# Designing a minibinder against a Bacteroidota nitroreductase

A phenylalanine on one of the target's helices offered a broad aromatic surface in an otherwise largely polar site. The target was a nitroreductase from Bacteroidota, and the binder was a 67-residue miniprotein. All structures and outcomes here were computed by a model, and none was tested experimentally.

Target sequence: MNVREAIEKRWSPRAFSDEQVDRKIVKELFKLGGKAPSAFNEQPWTYLVGFKGDKSYDLIFESLGEFNQNWTKTAPVLMIGVVRKAFNKNSTPNAHDRHDLGQATAYMTLAALEHDIYLHQMGGFSADKARELFDIPEEFEAVTAIAMGYVGDKNQLPKDLAEQESPESPRKAIEEFVFEEKWNQAIK

Starting binder: QDLDAYDFDSLSPEEIFRLLSEAYQRRDYEALDRFFTSPATKPAVKRVAEYYDWTEIELIARFMDLQ

Co-folded model of the target and the binder:
Amino acid sequence: MNVREAIEKRWSPRAFSDEQVDRKIVKELFKLGGKAPSAFNEQPWTYLVGFKGDKSYDLIFESLGEFNQNWTKTAPVLMIGVVRKAFNKNSTPNAHDRHDLGQATAYMTLAALEHDIYLHQMGGFSADKARELFDIPEEFEAVTAIAMGYVGDKNQLPKDLAEQESPESPRKAIEEFVFEEKWNQAIK
Amino acid sequence: QDLDAYDFDSLSPEEIFRLLSEAYQRRDYEALDRFFTSPATKPAVKRVAEYYDWTEIELIARFMDLQ
């Protein structure tokens, strides 16, 4: 699978198969995610990972909002993306901490598609609860929760979520977000 | 201000959406989750979704989900 094919195939399923993901594959995905660029090569990303059946999975699941618990419960892997808020060397604020985390997660997401593995990211979790449960230090902050696995049957979802389960999402034409010369002047 | 402090029955759908957006900007996902899952606020969720011509799931996902 080439990069274009992975980008075009990617979507965010909520119906995950309960088939386990091989730990060796998950480790490889984190390694590839860690190849992302970052400000001053700080690599401010950290991930908490839980495999279904393990305590860390249960703790991550507990931190999720109820809406997201309703569909993630079949996902074999849950994660929390965490950032270091300051540069490690001198403790000055890192303005790109979340930007860089997003790139690492995007690299991992695309790499996963070579294995037919999908990721779905969420904002709907309690960062405070995650901090308490995992003893996340003050210089770090939990930013996103992530479900990972193979696509399952949409009919396993509650009816209203199943109706929304689609690999197709509307995308803006490039003229809507790429400009030249002046703001709102679409690329030629 | 905490979303739990409001009487949503007295607010317009636009005012409710603004309050949700403010909670979102400060990353108050606990308050958002309570608003979207509580029986007490379900009428407000329905009113906002209907006003913007969304399903309730579409409204909730705008705040709780990344796709």

That phenylalanine, target Phe67, lay against the binder's second and fourth helices, while the binder's C-terminal tail ran along the target strand from His120 to Met122. Each design was made from, and compared with, the best one so far, called the parent. Mutations always refer to the binder.

## 1. Tyr29Lys

Tyr29, in the binder's second helix, rested on the target's loop residues Gly123 and Gly124. Changing it to lysine was predicted to impair binding, and the parent stayed. The variant could not be placed reliably on the target. Glycines leave their backbone exposed, and a flat ring probably covers it better than a flexible, charged chain.

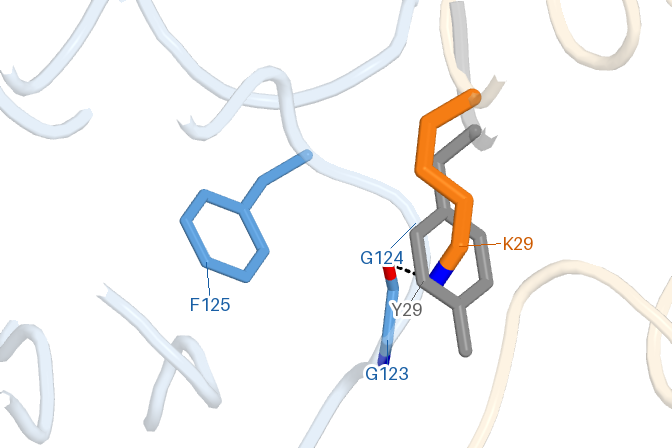
Tyr29Lys beside target Gly123, Gly124 and Phe125, with the old side chain gray, the new one orange and the target's residues blue. Here and below, any dashes link polar atoms that lie close in one sampled model; the discussion ignores those that don't recur across predictions.

## 2. Met64Leu

Met64, in the fourth helix, touched target Phe67 and Gly124, and its backbone hydrogen-bonded to Asn68 and Gly124. Leucine was predicted to improve binding, so this design became the parent. Leu64 kept those contacts and added a backbone hydrogen bond with target Gly123, while binder Ile57 now reached Phe67. The less flexible hydrophobic side chain may have seated the helix more snugly.

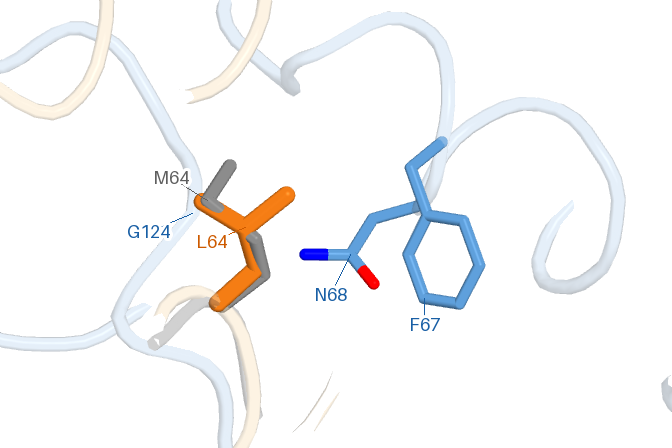
Met64Leu with target Phe67, Asn68 and Gly124.

## 3. Thr37Tyr

In the parent, Thr37 of the second helix lay against target Glu66 and Phe67 and hydrogen-bonded to Glu66. With tyrosine there, the prediction was for impaired binding, and the mutation was dropped. No dependable binding arrangement emerged, perhaps because the ring was too large for a space that suited a small, branched residue.

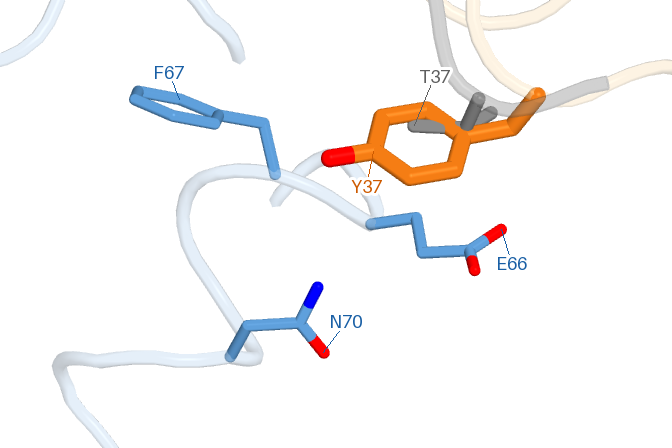
Thr37Tyr with target Glu66, Phe67 and Asn70.

## 4. Asp33Glu

Asp33, also in the second helix, sat against target Gly65 and Glu66 and hydrogen-bonded to the backbone of Glu66 and Phe67, despite Glu66's nearby negative charge. Lengthening it to glutamate was predicted to impair binding severely, and it was discarded. The binder's position became uncertain. Since the charge was unchanged, reach was the likely problem: an extra methylene could carry the carboxylate past the backbone groups that aspartate met.

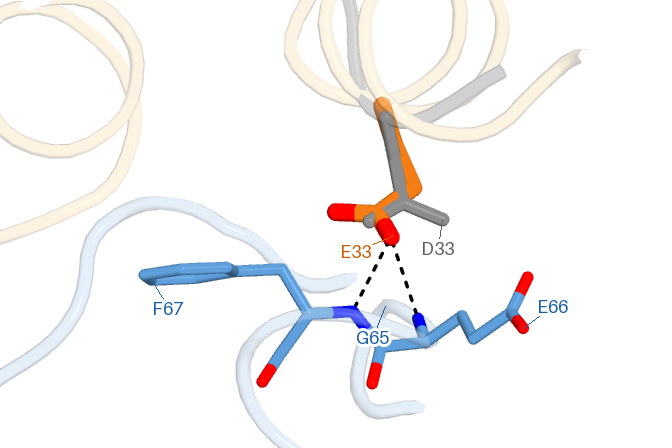
Asp33Glu with target Gly65, Glu66 and Phe67.

## 5. Ala61Gln

Ala61, in the fourth helix, only grazed target Arg14. Glutamine was predicted to impair binding and was not kept. It too merely brushed Arg14, and the binder's terminal Gln67 lost its contact with target Ser12. The larger side chain may have nudged the tail, though the contacts gave no clear cause.

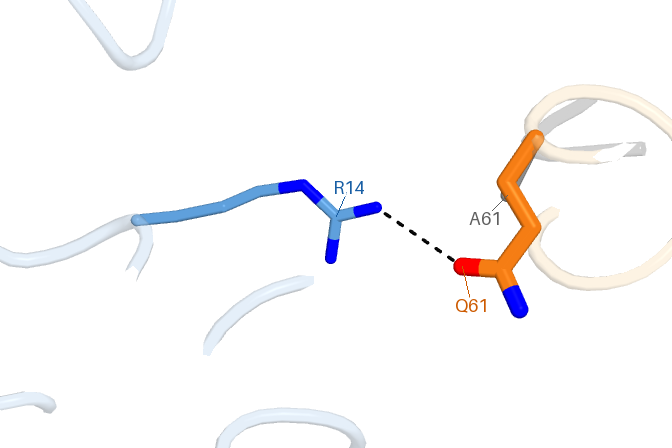
Ala61Gln with target Arg14.

## 6. Tyr29Ser + Asp33His + Ile57Phe + Leu66Val

Tyr29 covered the target's glycine pair, Asp33 held its backbone at Glu66 and Phe67, and Ile57 touched its Phe67, Asp160, Leu161 and Gln164. In the binder's tail, Leu66 lay along target Gln121 and Met122, sharing a backbone hydrogen bond with Gln121. Together, the mutations were predicted to impair binding greatly, and the parent stood. No trustworthy complex was obtained. Positions 29 and 33 had each been sensitive alone, but blame could not be assigned to any one change.

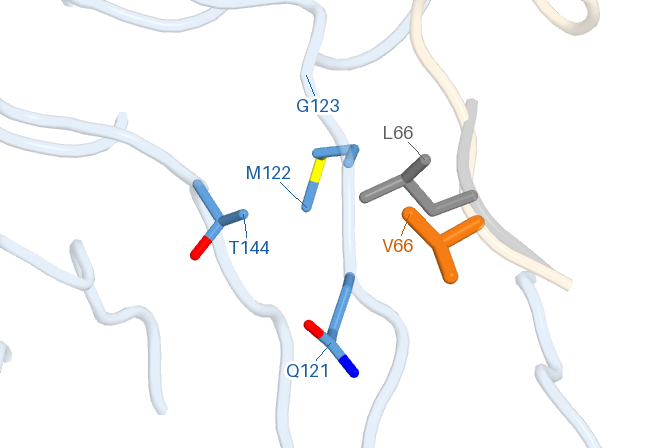
Leu66Val with target Gln121, Met122, Gly123 and Thr144.

## 7. Pro39Glu + Asp65Asn

Pro39, in the third helix, had no lasting contact with the target. Asp65, in the tail, formed a salt bridge with target Arg14 and both touched and hydrogen-bonded to His120. The pair was predicted to improve binding greatly and was carried forward.

Asn65 hydrogen-bonded to target Arg14 and Asn68 instead, and binder Gln67 gained a backbone hydrogen bond to target Arg171. An amide can both donate and accept hydrogen bonds, which may have suited this spot better than a carboxylate. Glu39 stayed clear of the target but could have affected the binder's fold, so neither mutation earned sole credit.

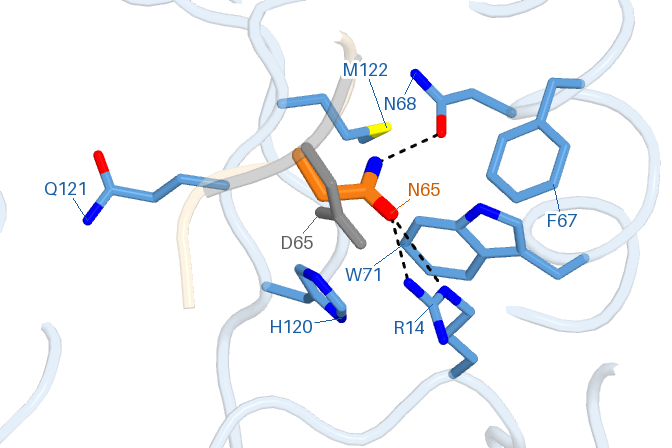
Asp65Asn with target Arg14, Phe67, Asn68, Trp71, His120, Gln121 and Met122.

## 8. Leu64Gln

Leu64 nestled against target Phe67 and Gly124, with backbone hydrogen bonds to Asn68, Gly123 and Gly124. Predicted binding was sharply impaired by glutamine, so leucine stayed. Gln64 kept most of these contacts but lost the bond to Asn68, and binder Thr55 lost the hold it had on target Gln164 in the parent. A polar amide was probably costly to bury beside the aromatic ring, where both methionine and leucine offered nonpolar surface.

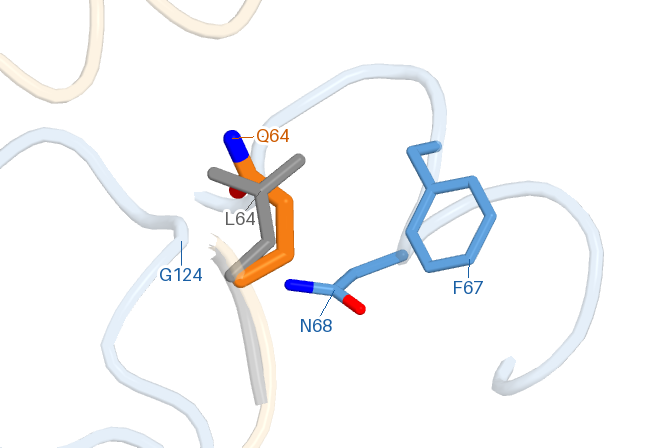
Leu64Gln with target Phe67, Asn68 and Gly124.

## 9. Asp33Asn + Thr55Asp

Asp33 gripped the target backbone at Glu66 and Phe67, while Thr55, in a binder loop, touched and hydrogen-bonded to target Gln164. This design was predicted to impair binding strongly and was set aside. Yet Asn33 kept the backbone bonds, giving up only its packing and like-charge pairing with Glu66, and Asp55 kept threonine's contacts. A neutral amide may grip backbone NH groups more weakly, or Asp55 may have been unwelcome near the target's acidic Asp160; the design could not separate these possibilities.

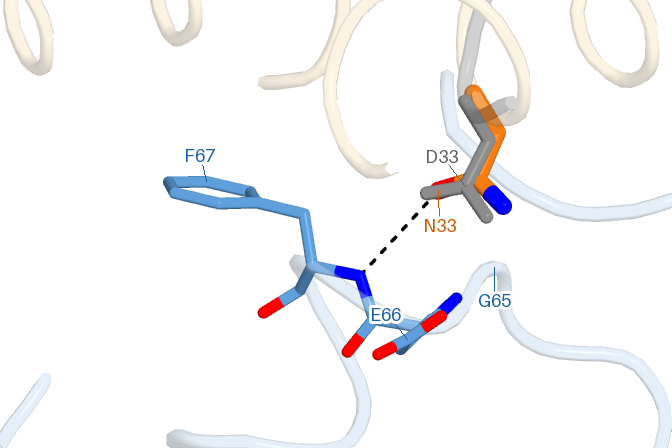
Asp33Asn with target Gly65, Glu66 and Phe67.

## 10. Thr37Val + Trp54Leu + Ile57Val + Leu66Ile

Thr37 met target Glu66 and Phe67, and Trp54, in a loop, had no persistent partner on the target. Ile57 spanned target Phe67, Asp160, Leu161 and Gln164, and Leu66 lay on target Gln121 and Met122. The combination was predicted to improve binding and became the parent.

Val37 kept threonine's packing without its hydrogen bond to Glu66, suggesting that shape mattered more than the hydroxyl. Val57 let go of Phe67 alone, Ile66 preserved leucine's contacts, and Leu54 remained off the interface. These contacts did not explain the gain or single out its source.

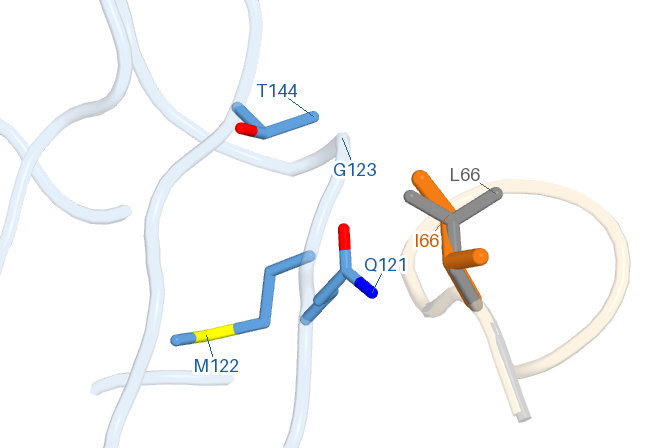
Leu66Ile with target Gln121, Met122, Gly123 and Thr144.

## 11. Ile60Ala

Ile60, in the fourth helix, leaned on target Phe67. Trimming it to alanine left predicted binding about the same, and the parent was retained. Ala60 still touched the ring. Binder Glu58 gained a contact with target Gln164, while binder Gln67 lost its bond to target Arg171. Bulk at position 60 appeared dispensable, perhaps because neighboring residues also covered Phe67.

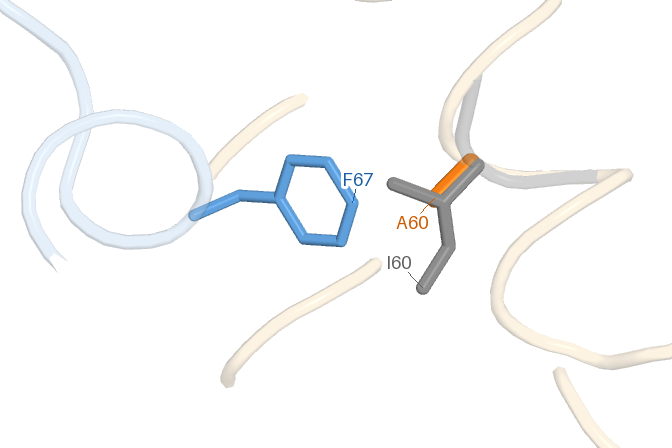
Ile60Ala with target Phe67.

## 12. Asp33Lys + Val57Ala + Ile60Phe + Asn65Glu

Asp33 bonded to the target backbone, Val57 touched target Asp160, Leu161 and Gln164, Ile60 met target Phe67, and Asn65 linked target Arg14 and Asn68. The four mutations were predicted to impair binding severely, and none was kept. The model found no convincing placement. Lysine could not accept aspartate's hydrogen bonds, a plausible cause, but lost packing at 57, crowding at 60 or a longer, charged residue at 65 could also have contributed.

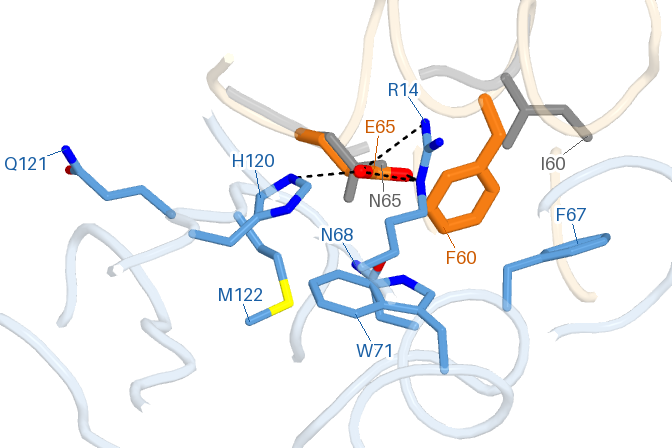
Asn65Glu and Ile60Phe with target Arg14, Phe67, Asn68, Trp71, His120, Gln121 and Met122.

## 13. Tyr29Phe + Glu30Tyr + Ile60Val + Ile66Val

Tyr29 covered the target's glycine pair, and neighboring Glu30 touched and hydrogen-bonded to target Ser126. Ile60 contacted target Phe67, and Ile66 lay on target Gln121 and Met122. A large impairment of binding was predicted, leaving the parent in place. Phe29 and Val60 kept their packing, but Tyr30 made no sustained contact and Val66 no longer reached Met122. Those losses were the likeliest causes, although neither was tested alone.

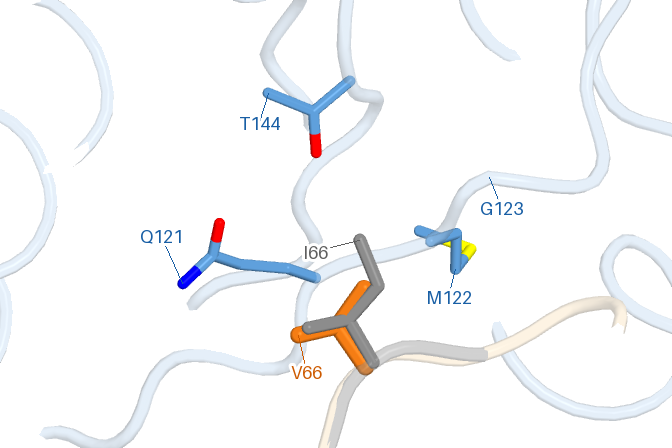
Ile66Val with target Gln121, Met122, Gly123 and Thr144.

## 14. Arg27Leu + Asp33Lys + Ile66Val + Gln67Lys

Arg27, in a binder loop, sat near the similarly charged target Arg98. Asp33 held the target backbone, and Ile66 lay along the target strand. Binder Gln67 touched target Ser12 and His120, with backbone hydrogen bonds to Arg10 and Arg171. This set was predicted to impair binding greatly and was rejected. The binder had no well-defined position. Any relief of repulsion at 27 was presumably outweighed by losing Asp33, shortening residue 66 or placing lysine near the target's arginines.

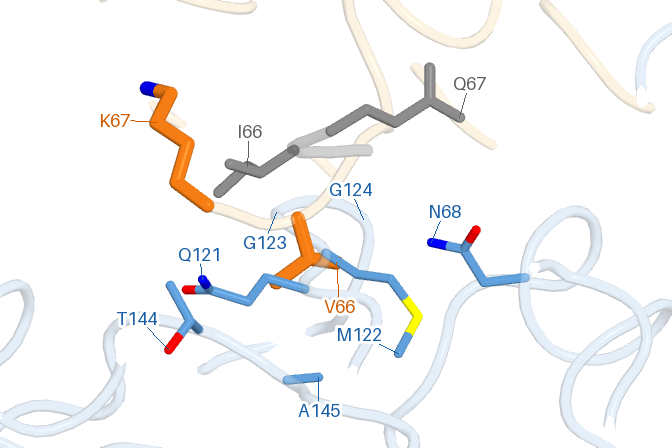
Ile66Val and Gln67Lys, laid onto the parent's pose, with target Asn68, Gln121, Met122, Gly123, Gly124, Thr144 and Ala145.

## 15. Glu58Gln

Glu58, in the fourth helix, made only glancing contact with target Gln164. Glutamine was predicted to leave binding essentially unchanged, so the parent stayed. Gln58 did form a hydrogen bond to Gln164, but such a bond at an interface's edge may do little more than replace one with water.

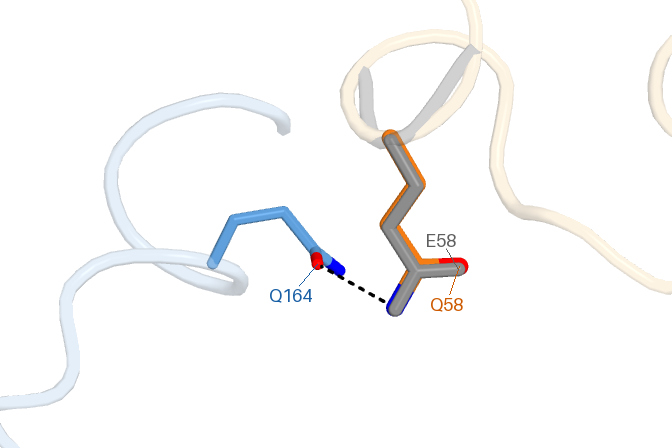
Glu58Gln with target Gln164.

## What this target wants from a binder

The best overall was design 10, which carried Thr37Val + Pro39Glu + Trp54Leu + Ile57Val + Met64Leu + Asp65Asn + Leu66Ile. Its interface was modelled with confidence, and its predicted binding was far better than that of the starting binder.

Final binder: QDLDAYDFDSLSPEEIFRLLSEAYQRRDYEALDRFFVSEATKPAVKRVAEYYDLTEVELIARFLNIQ

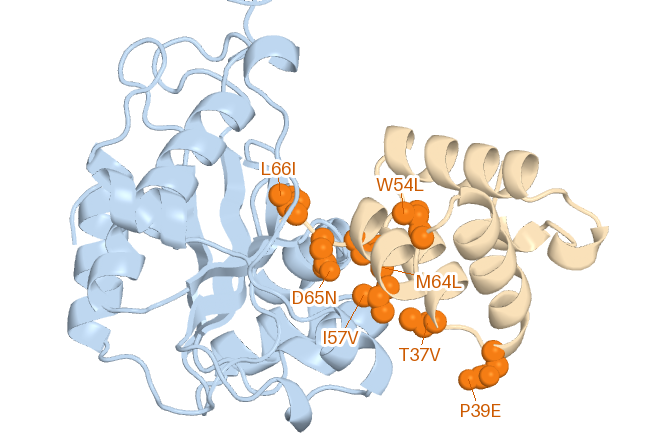
The final complex, with the target pale blue, the binder pale orange and the side chains that differ from the start as orange spheres.

The predictions favored compact nonpolar side chains around target Phe67, most clearly leucine at binder position 64. Valine suited position 37, whereas position 60 tolerated alanine. They also favored a short carboxylate at 33 facing the backbone of target Glu66 and Phe67, and a ring at 29 over target Gly123 and Gly124. With less direct evidence, they supported Glu30 beside target Ser126, and Thr55 and Val57 at the target helix bearing Gln164.

In the binder's tail, the favored arrangement had an amide at 65 linking target Arg14 and Asn68, a hydrophobic residue at 66 long enough to reach target Met122, and Gln67 with its backbone bonded to target Arg10 and Arg171, though none was tested in isolation.

The predictions argued against lysine at 29, a bulky ring at 37, glutamine at 61 or 64, and replacing Asp33, since every design that did so fared much worse. An added hydrogen bond at the rim brought no predicted benefit; the target appeared to care more about side chains of the right length and polarity at the core of the site.